The starting design is a 66-residue minibinder that lays two helices against its target, a bacterial polymerase beta nucleotidyltransferase domain-containing protein. Nothing here comes from an assay: the structures and all effects on binding are a model's predictions.

Target sequence: MTLTAEERDALKQQVVACLRDEPEVRRIVLFGSFVASASPQDVDVAVFQESEEGYLSLALKYRRLLRPVANRIPVDVIPLRAKDATGAFLHEIEQGEVVYVR

Starting design: NIWLYLMAKLLKNFRRVAGSNGPKEFERHYKEFKVGLAKLKAEASPEDKPKVDALQAENEEIKAAQ

Co-folded model of the target and the binder:
């Protein structure tokens, strides 16, 4: 699926709108094929957050909150604390676009 | 089984980030997956049980690599 610049901006804003009200969310980064390709296969969403919740619980919550985005394009959400990202994965996220900072 | 698919996807992503966790955070995440996979196995159809077993093995591989 090929996205126009306007459609990309709308998806970015929608991801932010779905997640920004969660008090633990500190930063949202879109990465992977969404940033690197005109025809992305999915949207990879890194959610940097500060809570005591477990990885599985957070991933399920954010996936549920992102359902409006998932209806338009497949979504892969990855909750992180600052020290979770390392190596090749950190480099991939660092090539991404920061769309929200608290 | 949508739950089986979802758990497999989430565990794959856990593998990608597991090595960057401190020991206490890793243990918490690992145990959460262990509990979730045990519940999935208890509810799985006979045809899905081998797939759940494979995911349990993957979670243990992630632990062993730490």
């Amino acid at each position: 699926m090929t996205l126009t610049a306007e459609e990309r901006d709308a998806l970015k804003q929608q991801v932010v709108a779905c997640l920004r009200d969660e008090p633990e969310v500190r930063r949202i980064v879109l990465f992977g094929s969404f940033v690197a390709s005109a025809s992305p296969q999915d949207v990879d969403v890194a959610v940097f957050q500060e809570s005591e919740e477990g990885y599985l619980s957070l991933a399920l919550k954010y996936r549920r909150l992102l359902r409006p985005v998932a209806n338009r394009i497949p979504v892969d959400v990855i909750p992180l604390r600052a020290k979770d990202a390392t190596g090749a994965f950190l480099h991939e996220i660092e090539q991404g676009e920061v769309v929200y900072v608290r | 089984n949508i739950w089986l698919y979802l758990m497999a996807k989430l565990l794959k992503n856990f593998r990608r980030v597991a090595g960057s966790n401190g020991p206490k955070e890793f243990e918490r995440h690992y145990k959460e997956f262990k509990v979730g996979l045990a519940k999935l196995k208890a509810e799985a159809s006979p045809e899905d049980k081998p797939k759940v077993d494979a995911l349990q093995a993957e979670n243990e591989e992630i632990k062993a690599a730490q």

On the binder's first helix, L6, M7 and L10 cover a patch around target L56 and L60, while F14 and V17 meet target Y55. The second helix brings H29, E32 and F33 to target G54 through S57, where a loop runs into a helix. Charged residues flank this center. Each mutant is made from the best design so far, the incumbent, and judged against it. All mutations are in the binder.

The double mutant L6Q/F33S is predicted to be very harmful. Binder L6 ordinarily rests on target L60 and R63, and F33 on target Y55 and L56, but the mutant cannot be placed reliably. Losing hydrophobic cover is a plausible cause, though the blame cannot be divided between the mutations.

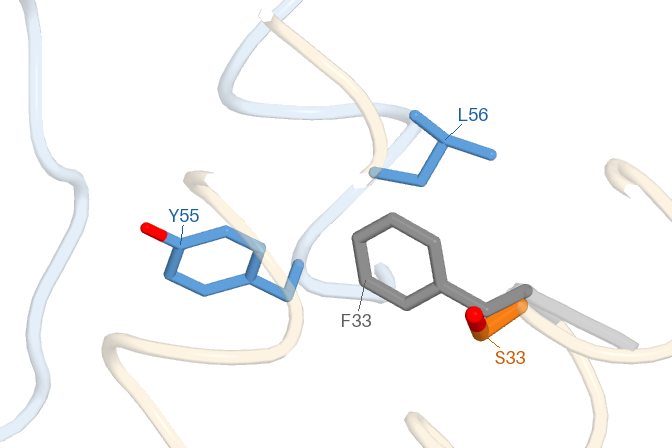
F33S, overlaid on the incumbent's pose, with the old side chain gray, the new one orange and target Y55 and L56 blue. Each close-up shows one of several predicted models, with close polar atoms joined by dashes; the discussion ignores those that don't recur across predictions.

E32T is predicted to be severely harmful. The glutamate hydrogen-bonds to the backbone of target Y55, L56 and S57, and to the S57 side chain. A helix's first turn exposes amide groups that suit a carboxylate, so E32 probably caps this target helix. Threonine is shorter and uncharged, and no convincing complex emerges.

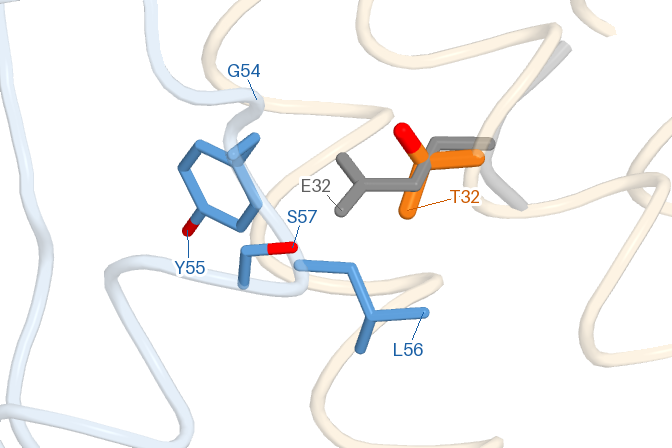
E32T, overlaid on the incumbent's pose, beside target G54 through S57.

E32F, at the same position, is also predicted to be very harmful. Phenylalanine might mimic the glutamate's packing on target G54 and L56, but cannot replace its hydrogen bonds. The binder's placement becomes uncertain, suggesting that bulk is no substitute.

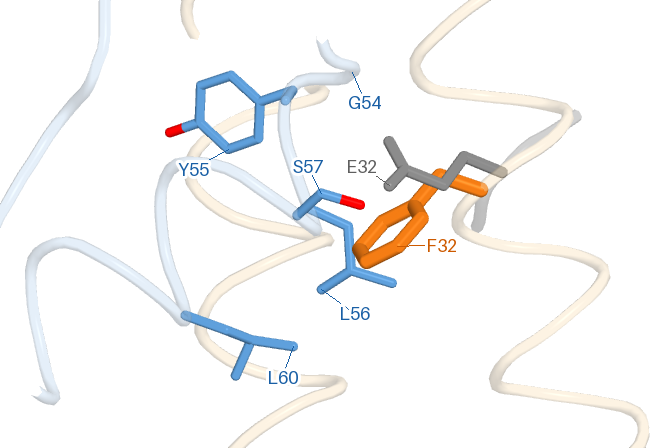
E32F, overlaid on the incumbent's pose, with target G54 through S57 and L60.

The mutation F14I is predicted to be highly harmful. It removes a ring that lies against target Y55 and leaves no dependable pose. Isoleucine is also hydrophobic, so shape or aromatic character seems to matter here.

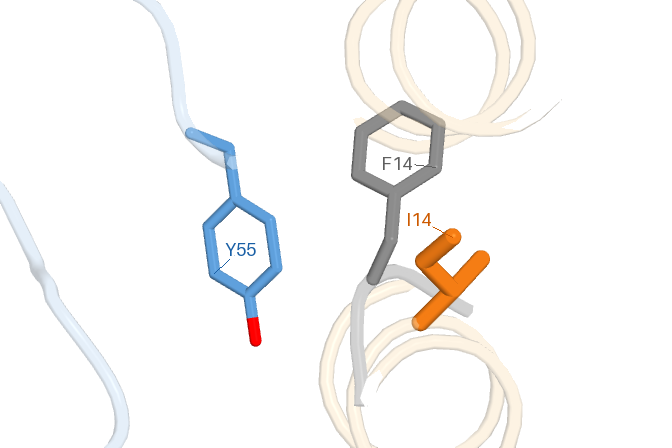
F14I next to target Y55.

V17P is predicted to be very harmful. The valine nestles among target Y55, L80 and F89. Proline lacks the amide hydrogen that a helix needs and may distort this stretch, although there is no trustworthy complex in which to check.

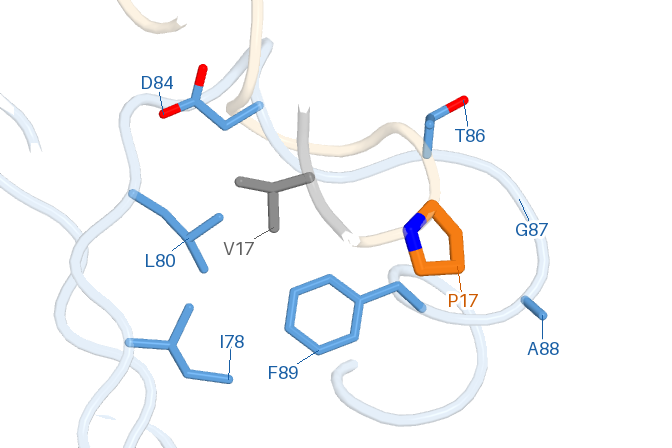
V17P, overlaid on the incumbent's pose, near target I78, L80 and F89.

L6D is predicted to be helpful. The leucine touches target L60 and R63, whereas the aspartate gives up L60 and forms a salt bridge with R63. Pairing with the arginine's charge appears to be worth more than the lost hydrophobic contact. This mutant becomes the incumbent.

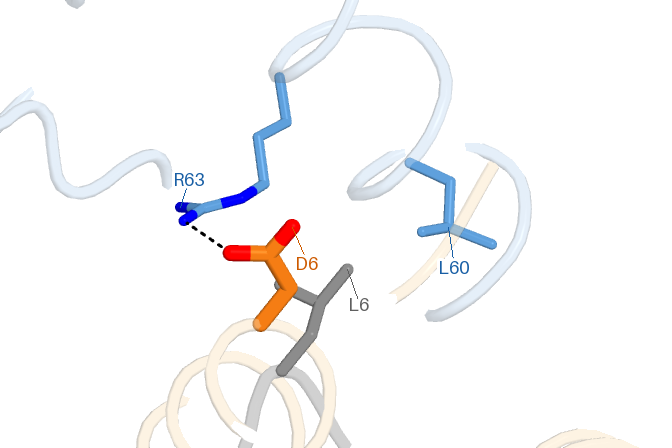
L6D with target L60 and R63.

Together, E25W/E32H are predicted to be severely harmful. They remove the carboxylate that pairs with target R81 and K83 as well as the one capping the target helix, and the binder finds no clear seat. The earlier mutants suggest that losing E32 could suffice, so the effect of W25 is unknown.

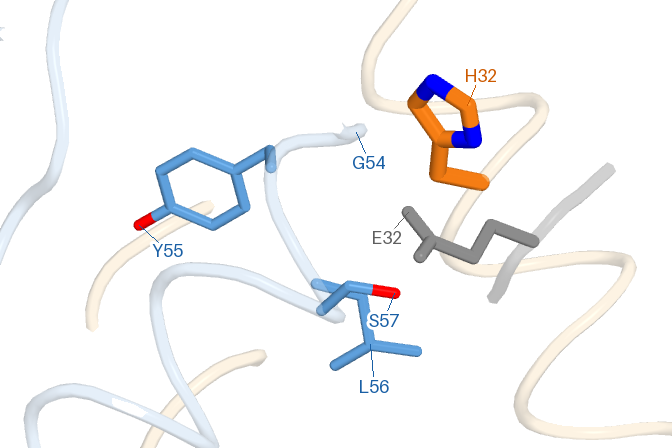
E32H beside target G54 through S57.

F14L/F33L is predicted to be very harmful. Both phenylalanines press on target Y55, and F33 also reaches target L56. With leucines the pose is unresolved, perhaps because smaller, branched side chains cannot reproduce the rings' broad faces. Neither mutation is tested alone.

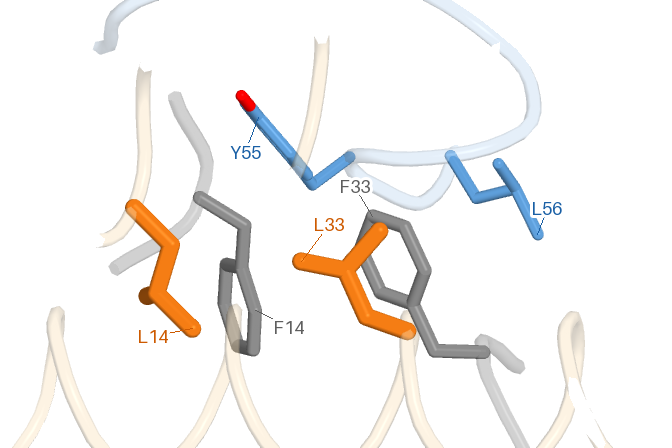
F14L and F33L around target Y55 and L56.

N21F, in a binder loop, is predicted to be very helpful. The asparagine hydrogen-bonds to target D84; the phenylalanine instead lies against target Y55, L80 and D84, plausibly extending the hydrophobic enclosure of Y55. Elsewhere, binder R16 gains a salt bridge with target D44, and binder N13 and V17 settle against target D76 and I78 respectively, while binder S20 leaves target D84. The incumbent now carries L6D/N21F.

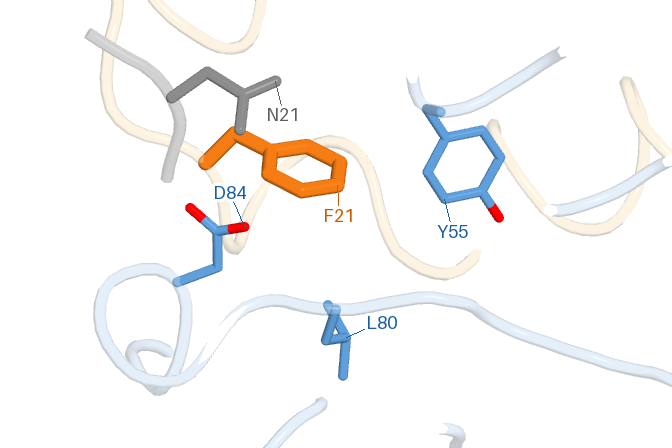
N21F among target Y55, L80 and D84.

F14M is predicted to be harmful. Methionine still reaches target Y55, but a flexible chain probably matches it less well than a ring does. Binder N13 also loses its hydrogen bond to target D76, and binder W3 replaces I2 against target L60.

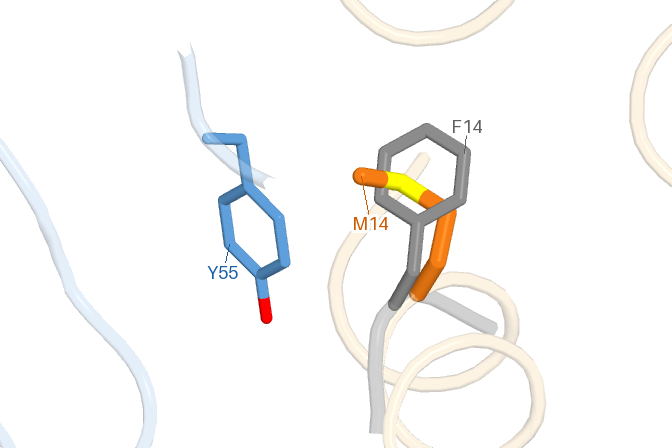
F14M next to target Y55.

The pair K9W/E32S is predicted to be highly harmful. Tryptophan keeps the lysine's contact with target R63 and adds target D76, but serine only grazes target L56 and makes none of the capping hydrogen bonds. Binder F21 also slips off target L80, and binder R28 releases the backbone of target E52. The lost cap is the likelier cause, though K9W may contribute.

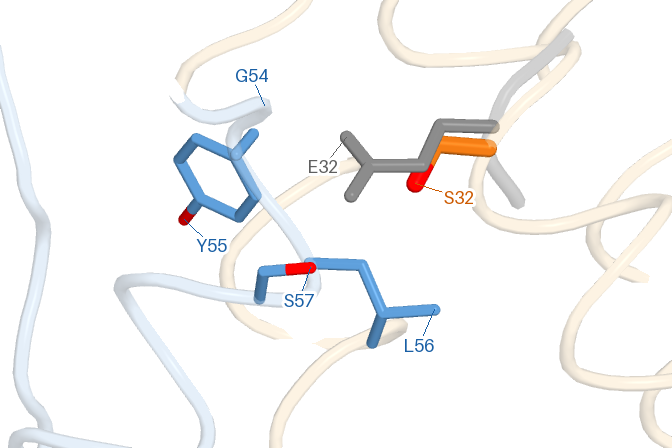
E32S beside target G54 through S57.

K9Y is predicted to be harmless, with no real gain, so the incumbent stands. Tyrosine leans on target R63 as lysine does, and binder K12 picks up a salt bridge with target D76. The packing at binder position 9 apparently does not require lysine.

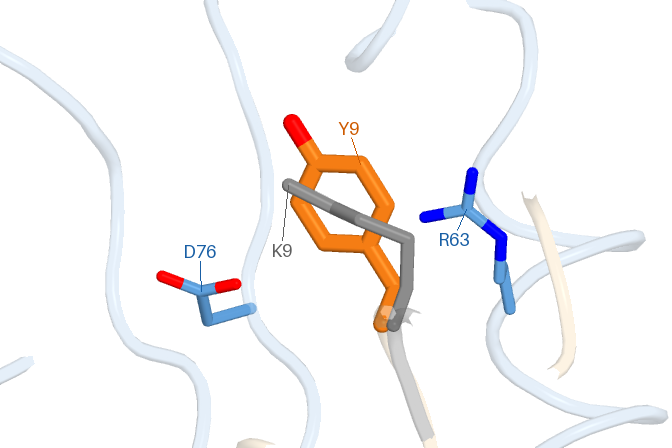
K9Y with target R63 and D76.

V17W is predicted to be very harmful. Tryptophan retains target I78 and F89 and reaches target F31, but loses Y55. Binder F14 also parts from Y55, and binder N13 loses its hydrogen bond to target D76. The large ring seems to wedge its neighbors away from their partners.

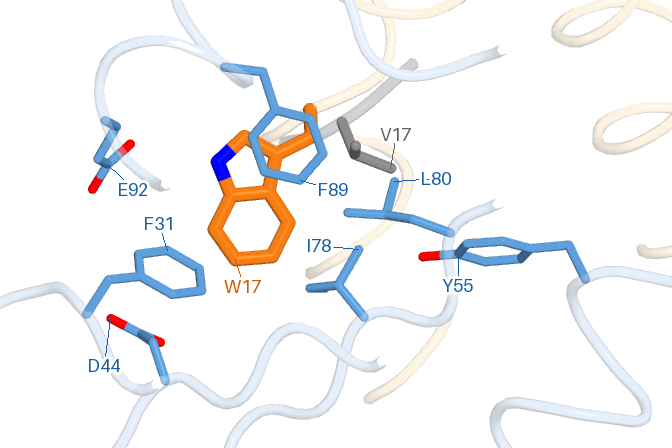
V17W amid target F31, Y55, I78 and F89.

The mutation N13D is predicted to be harmless, leaving the design about level, and is not kept. Aspartate stays against target D76 but trades a hydrogen bond for a nearby like charge. The contacts do not explain why this costs so little.

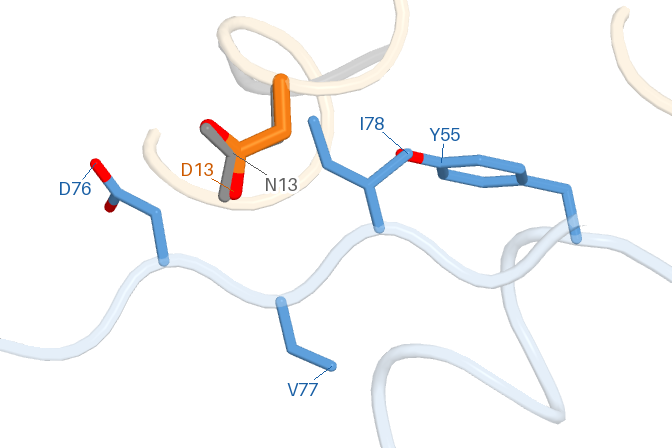
N13D near target Y55, D76, V77 and I78.

M7F is predicted to be harmless but no improvement, and the methionine stays. Either side chain covers target L56, which suggests some freedom of hydrophobic shape. Binder I2 loses target L60 and binder E25 its salt bridge with target K83, at no evident net cost.

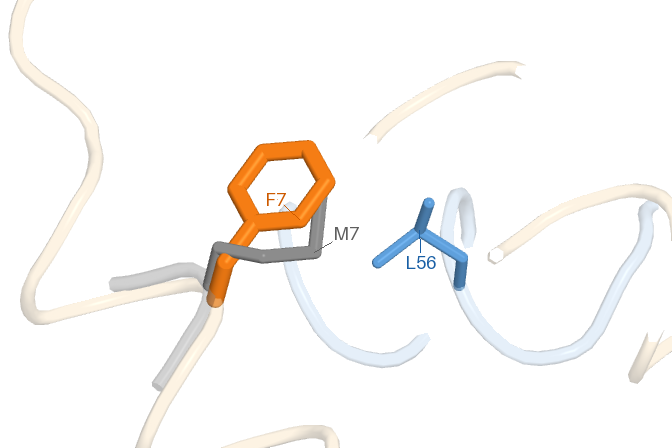
M7F against target L56.

W3L/L10A is predicted to be helpful. Binder W3 has no consistent partner, whereas L3 rests on target L60. Binder L10 is packed against target L56, A59 and L60, whereas A10 only brushes the surface. Meanwhile binder I2 moves from target L60 to R67, binder D6 adds a salt bridge with R67, and binder K12 pairs with target D76, although binder E32 loses its bond to the target S57 side chain. Smaller residues may let the first helix reseat, but neither mutation can take sole credit. Both pass into the incumbent.

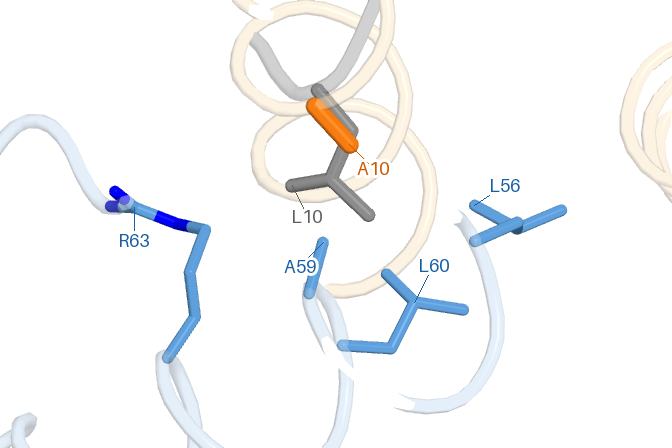
L10A facing target L56, A59, L60 and R63.

E25D is predicted to be harmless, an even trade that is not carried forward. In this incumbent the glutamate only skims target R81 and K83. Aspartate forms a salt bridge with K83 but sits near the negative target D84, and the two effects may cancel.

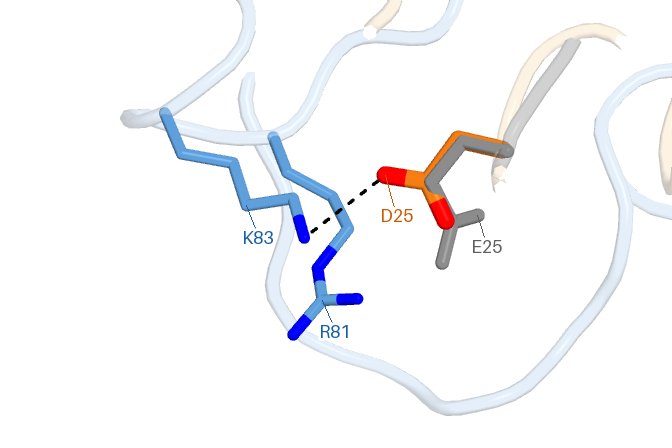
E25D with target R81 and K83.

K9R is predicted to be harmless, making little difference, so the lysine remains. Arginine preserves both the packing on target R63 and the salt bridge that the lysine now makes with target D76. Its charge lies close to R63, seemingly without much penalty.

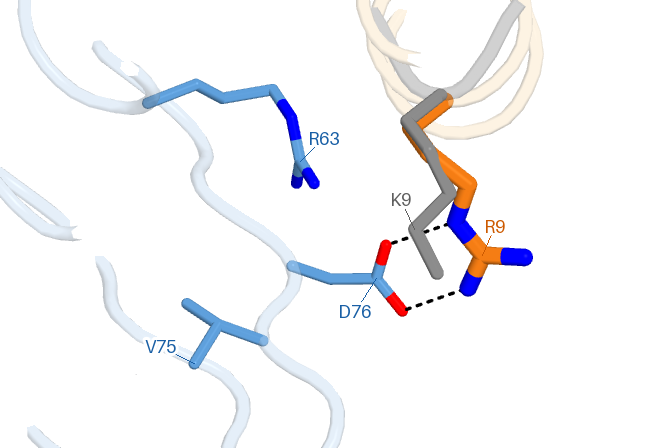
K9R near target R63, V75 and D76.

The best design of the series carries W3L/L6D/L10A/N21F. It is predicted to be far better than the start, and its interface is modelled with confidence.

Final design: NILLYDMAKALKNFRRVAGSFGPKEFERHYKEFKVGLAKLKAEASPEDKPKVDALQAENEEIKAAQ

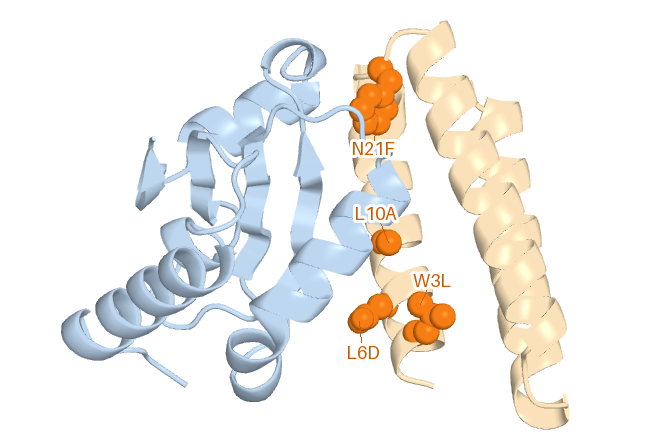
The final complex, with the target pale blue, the binder pale orange and the side chains that differ from the start as orange spheres.

The predictions favor a binder that surrounds target Y55 and caps the helix it begins. That means glutamate at binder position 32, phenylalanines at 14 and 21, and a compact hydrophobic residue such as valine at 17. Binder F33 belongs to the same cluster and is probably worth keeping, though it is only mutated in pairs. Farther along the target helix, they favor aspartate at binder position 6, facing target R63 and R67, and leucine at 3 combined with alanine at 10. Binder positions 7, 9, 13 and 25 tolerate the single substitutions tried. The changes to avoid, by these predictions, are removing the carboxylate at 32, replacing the ring at 14 with an aliphatic chain, and putting proline or tryptophan at 17.